Engineer: The target is a DUF559 domain-containing protein from Sphingomonadaceae: MPTIRPTNPHARTLRREATDAERALWARVRNRQVDGHKIRFQATLGPYVVDFLCAGKGLAIELDGSQHGEEADRTRTAWLEGQGYRVVRFSNVDVLQNLDGVLEAIRHQLAALPDVHDSPSPNPLPQAGEGF

The starting antibody Fv, numbered sequentially along each chain, is: VH: EVQLVQSGAEVKKPGSSVKVSCKASGGTFSRSAFSWVRQAPGQGLEWMGVIKAFVGDTNYAQKFQGRVTITADESTSTAYMELSSLRSEDTAVYYCARIEIVDYRALPAYWGQGTLVTVSS VL: NFMLTQPHSVSESPGKTVTISCTRSSGSIGRYYVQWYQQRPGSAPTTVIYENSKRPSGVPDRFSGSIDSSSNSASLTISGLKTEDEADYYCQSEDVNSDVEVFGGGTKLTVL

Analyst: Every structure and binding effect here is a computed estimate, not a measurement.

Engineer: Heavy R31I/Y104T with light S28E: keep or toss, binding-wise?

Analyst: Toss; predicted binding worsens. The mutations sit in CDR-H1, CDR-H3 and CDR-L1, respectively. Neither this design nor the start can be placed reliably on the target, so contacts cannot explain the loss.

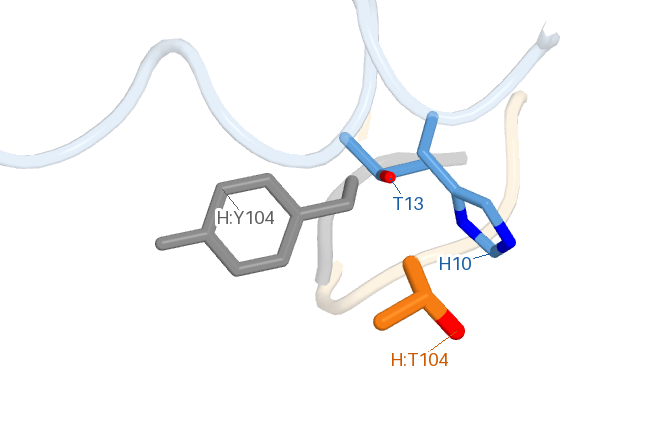
Heavy Y104T near target H10 and T13, with the old binder laid onto the new pose, the old side chain gray, the new one orange and target residues blue. The close-ups each come from a single predicted structure, whose polar contacts are dashed; a bond that most other predictions lack is treated as absent in the text.

Engineer: Does heavy Y104F alone strengthen or weaken the complex?

Analyst: It is predicted to weaken it. The ring loses its hydroxyl, but the pose is still too uncertain to say why that matters. The start remains the working design.

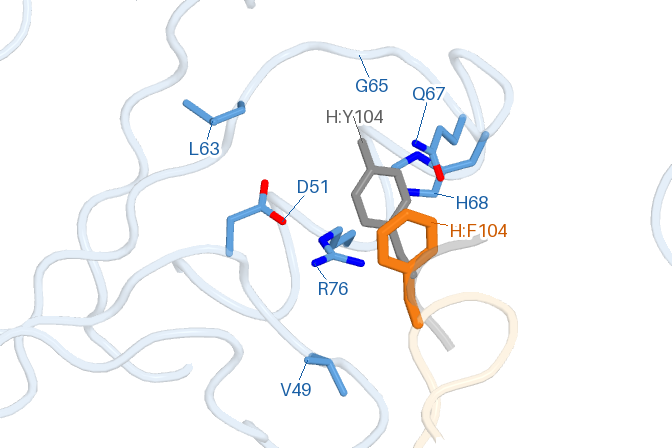
Heavy Y104F with target V49, D51, L63, H68 and R76.

Engineer: What is the net effect of light Y33A?

Analyst: A large predicted gain in binding, making this the working design. The antibody now takes a defined pose, with this CDR-L1 alanine just grazing target G46. Alanine offers little contact itself, so the likely benefit is removing a ring too bulky to fit against that target loop.

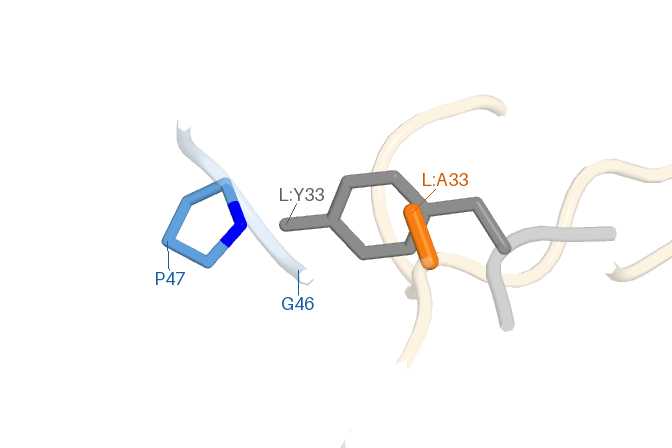
Light Y33A beside target G46 and P47.

Engineer: Does adding heavy R105Y cost affinity?

Analyst: Yes, predicted affinity falls, so arginine stays. Either side chain at this CDR-H3 position rests against target Y48, but polar contacts suffer elsewhere. Heavy R31 loses its hydrogen bond to target T19, and heavy D57 loses its bonds to target R40 and the F41 backbone. Target R40 pairs with light E94 instead and lies near the similarly charged heavy K52. The harm may therefore be indirect.

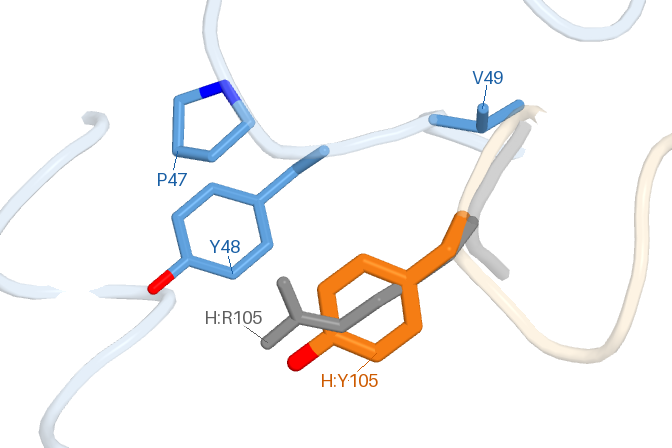
Heavy R105Y with target P47, Y48 and V49.

Engineer: Is heavy F54R/V55A with light N97I going to bind worse?

Analyst: Yes, it is expected to, and it is dropped. In CDR-H2, heavy F54 lies against target T19, E22, R23 and F41; arginine keeps part of that packing and forms a salt bridge with E22. Heavy A55 still meets target W26 and F41, while light residue 97, in CDR-L3, moves from target D118 to A55. The pose shifts, pairing heavy E74 with target R23 but breaking the salt bridges from heavy R31 and D57 to target E22 and R40. No single mutation can be blamed.

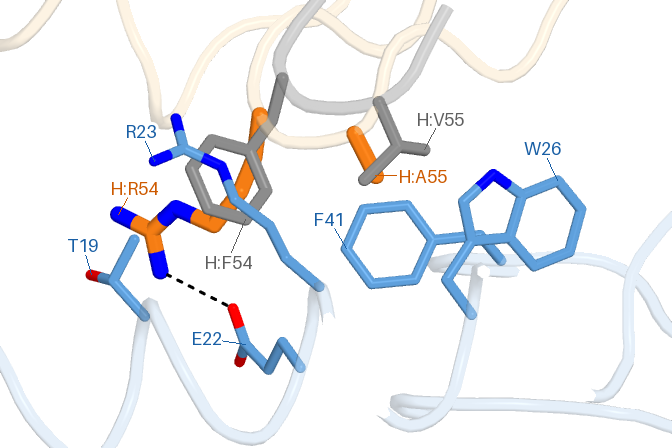
Heavy F54R/V55A with target T19, E22, R23, W26 and F41.

Engineer: Does heavy R31Y/R105W with light R31M leave binding intact?

Analyst: No, it severely impairs predicted binding, so all three arginines stay. Heavy R31 bonds to target T19 and E22, whereas tyrosine only brushes the surface. Light M31 keeps the backbone hydrogen bond to target G46 but cannot replace arginine's bonds to target Y85 and the Q83 backbone. Heavy W105 lies against target P47 and Y48 in a shifted pose. Lost polar contacts plausibly explain the drop, though each mutation's share is unknown.

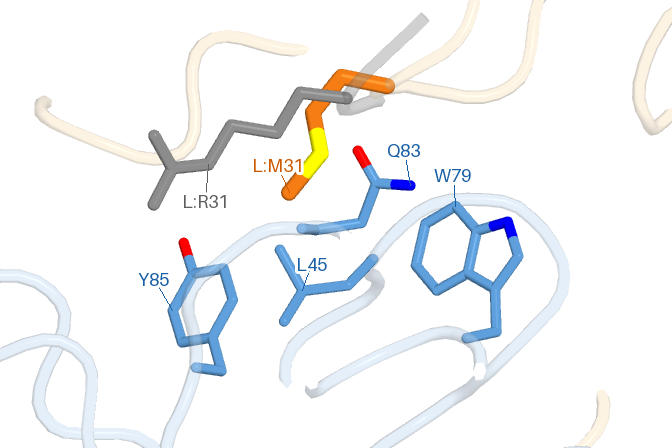
Light R31M with target L45, W79, Q83 and Y85.

Engineer: Light Y32G: keep or toss?

Analyst: Either; predicted binding is about the same, and tyrosine stays. Glycine gives up this CDR-L1 residue's packing against target L45 and its hydrogen bond to target Y85. The antibody shifts, losing some heavy-chain bonds but gaining salt bridges from light R31 to target D118 and light E94 to target R40, which may compensate.

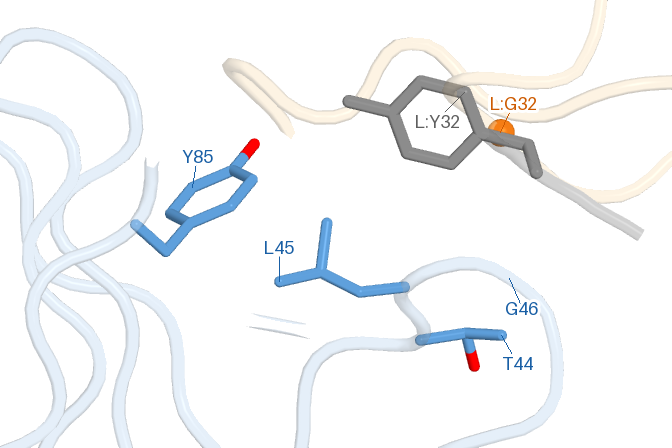
Light Y32G with target T44, L45, G46 and Y85.

Engineer: Does light Y32S strengthen or weaken the complex?

Analyst: Neither, by prediction, so it is not kept. Serine also makes no lasting contact, and the same two salt bridges appear. Both small replacements suggest that the ring is dispensable because the interface can rearrange.

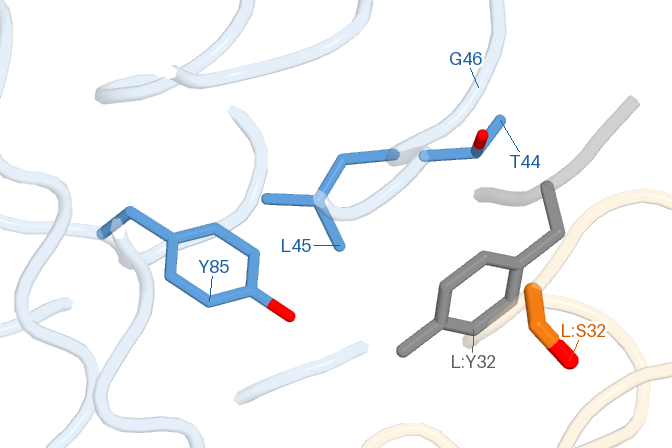
Light Y32S with target T44, L45, G46 and Y85.

Engineer: What is the net effect of light A33S?

Analyst: Essentially none on predicted binding, so alanine stays. Serine turns a faint contact into a hydrogen bond with the target G46 backbone, while light N97 loses touch with target D118. Small size seems to matter more here than the extra bond.

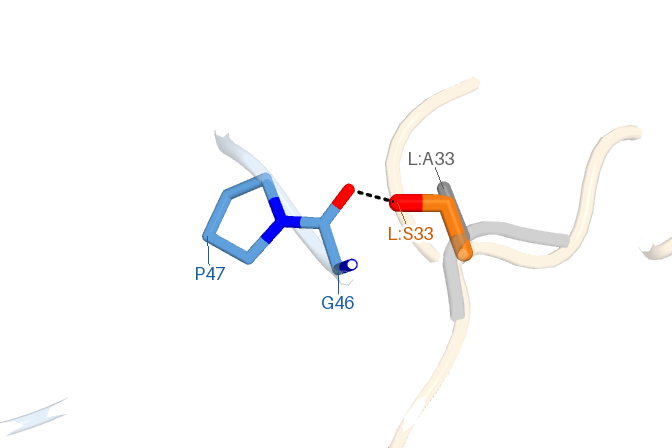
Light A33S beside target G46 and P47.

Engineer: Does the heavy Y104K design lose affinity?

Analyst: No, it gains predicted affinity and becomes the working design. Tyrosine lies against target D51, H68 and R76. In a shifted pose, lysine keeps the backbone pairing with target V49 and adds salt bridges to D51 and D64, plus a hydrogen bond to the L63 backbone. A long, positive side chain probably suits this acidic pocket. Threonine and phenylalanine offer no such charge, though their designs still carry light Y33, which limits the comparison.

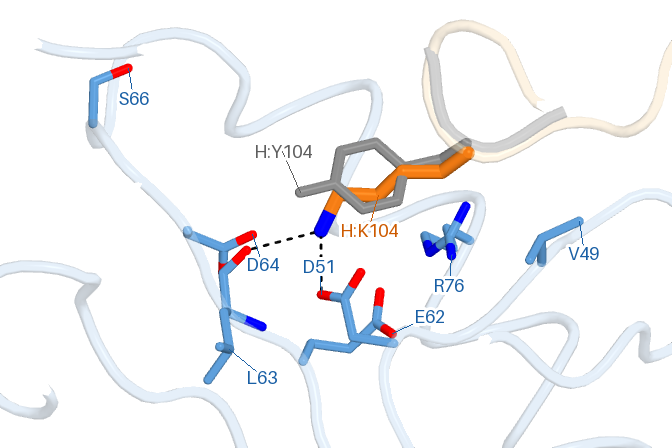
Heavy Y104K with target V49, D51, L63, D64 and R76.

Engineer: Is light E94N going to make it bind worse?

Analyst: No, it is expected to bind about equally, and the working design is unchanged. The CDR-L3 glutamate only skims target T44, and asparagine holds no steady contact, so there seems little to lose.

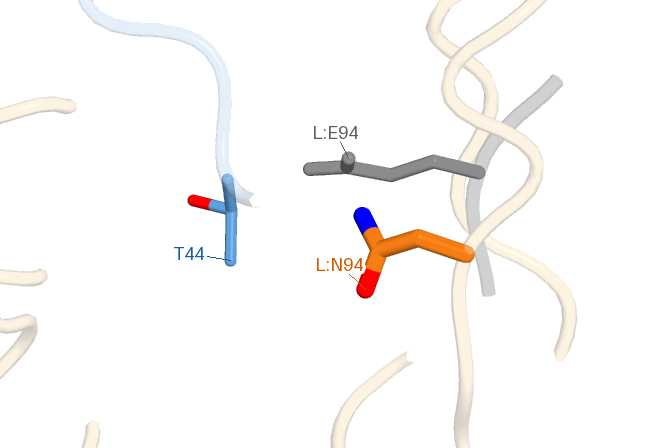
Light E94N near target T44.

Engineer: Does heavy F54L with light E94N/S98L leave binding intact?

Analyst: Yes, and predicted binding improves, so all three enter the working design. Heavy L54 preserves phenylalanine's contacts with target T19, E22, R23 and F41. Light N94 now hydrogen-bonds to the target T44 backbone, while light L98 loses serine's faint contacts. The pose shifts so that target R23 gains packing from heavy V55 and a salt bridge from heavy E74, in the framework. Light E94N alone is neutral, so the gain presumably needs at least one of the other mutations.

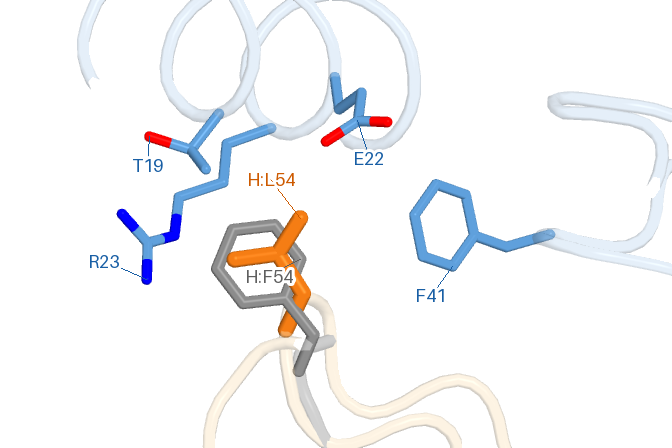
Heavy F54L with target T19, E22, R23 and F41.

Engineer: Heavy L54R with light N94E/N97I: keep or toss?

Analyst: Either; modelled binding hardly changes, and they are not carried forward. Heavy R54 forms a salt bridge with target E22 but sits near the positive target R23, so attraction and repulsion may cancel. The light mutations give up hydrogen bonds to the target T44 and A55 backbones. The earlier design with heavy R54 and light I97 fares worse and also contains heavy V55A, which casts suspicion on that alanine, but the backgrounds differ.

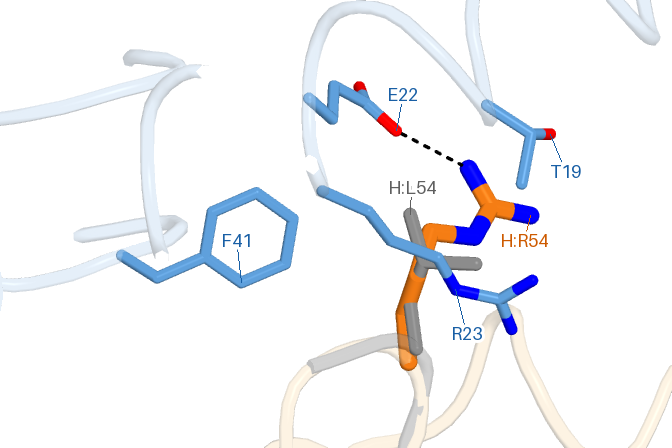
Heavy L54R with target T19, E22, R23 and F41.

Engineer: Does heavy E100D with light V100L/E101Y strengthen or weaken the complex?

Analyst: It is predicted to do neither, so the working design stands. None of the original CDR3 residues at these positions steadily touches the target. Of their replacements, only light Y101 reaches it, grazing target T44. Heavy L54 loses contact with target T19 at no evident net cost.

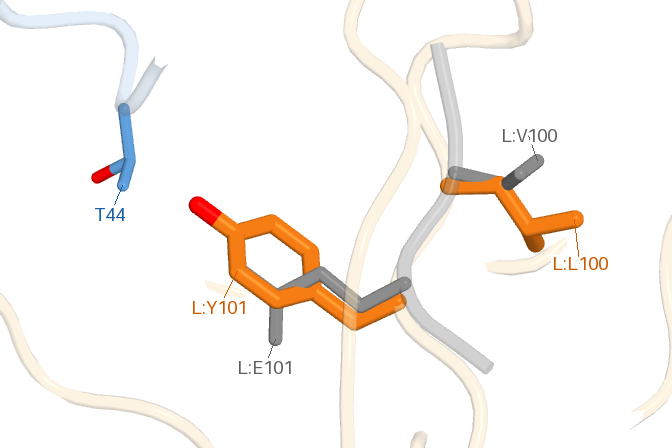
Light V100L/E101Y with target T44.

Engineer: What is the net effect of light R31K?

Analyst: No net effect on predicted binding, so arginine stays. Lysine keeps the bonds to target G46 and Y85 but loses the one to the Q83 backbone. Heavy K104 regains a salt bridge to target D64 that the working design lacks. Another long, positive side chain apparently serves about as well.

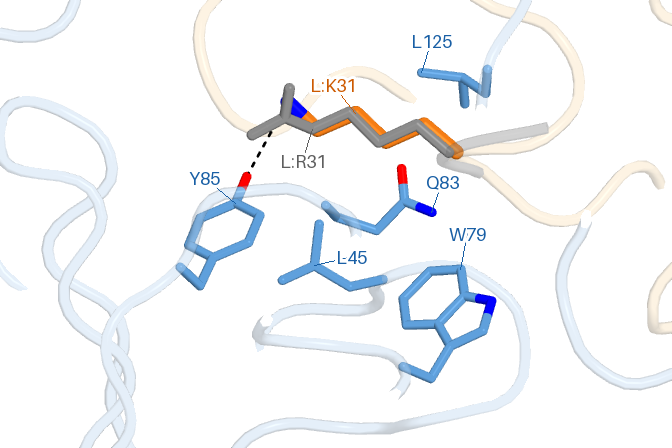
Light R31K with target L45, W79, Q83 and Y85.

Engineer: Which design ranks best overall?

Analyst: The one with heavy F54L/Y104K and light Y33A/E94N/S98L. It has a confidently modelled interface and is predicted to bind far better than the start: VH: EVQLVQSGAEVKKPGSSVKVSCKASGGTFSRSAFSWVRQAPGQGLEWMGVIKALVGDTNYAQKFQGRVTITADESTSTAYMELSSLRSEDTAVYYCARIEIVDKRALPAYWGQGTLVTVSS VL: NFMLTQPHSVSESPGKTVTISCTRSSGSIGRYAVQWYQQRPGSAPTTVIYENSKRPSGVPDRFSGSIDSSSNSASLTISGLKTEDEADYYCQSNDVNLDVEVFGGGTKLTVL

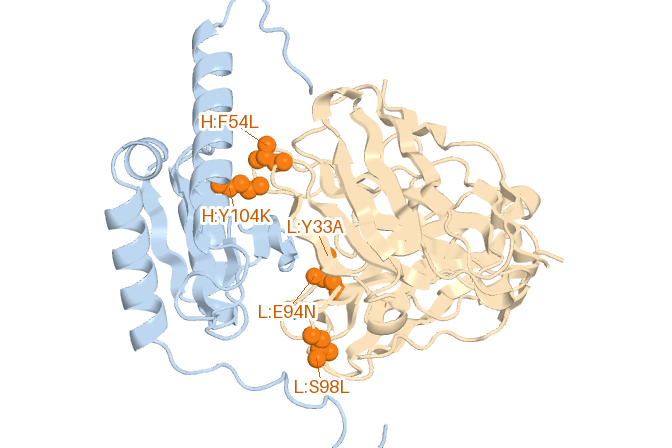
The whole final complex, with the target pale blue, the binder pale orange and side chains that differ from the start as orange spheres.

Engineer: What does this target want from a binder?

Analyst: The predictions most clearly favor alanine or serine at light 33, beside target G46, and lysine at heavy 104, reaching target D51. They also favor arginine at heavy 105, against target Y48, and accept arginine or lysine at light 31, by target Y85.

In the best model, hydrophobic heavy L54 and V55 cover the target patch around R23, W26 and F41, and light V96 meets target L45 and L53. Acidic heavy D57 and light D99 pair with target R40, and heavy E74 with target R23, though none of these contacts is tested alone.

Light 32 and 94 tolerate change. The predictions argue against a bulky ring at light 33, an aromatic residue at heavy 105, and replacing several interface arginines with uncharged side chains at once.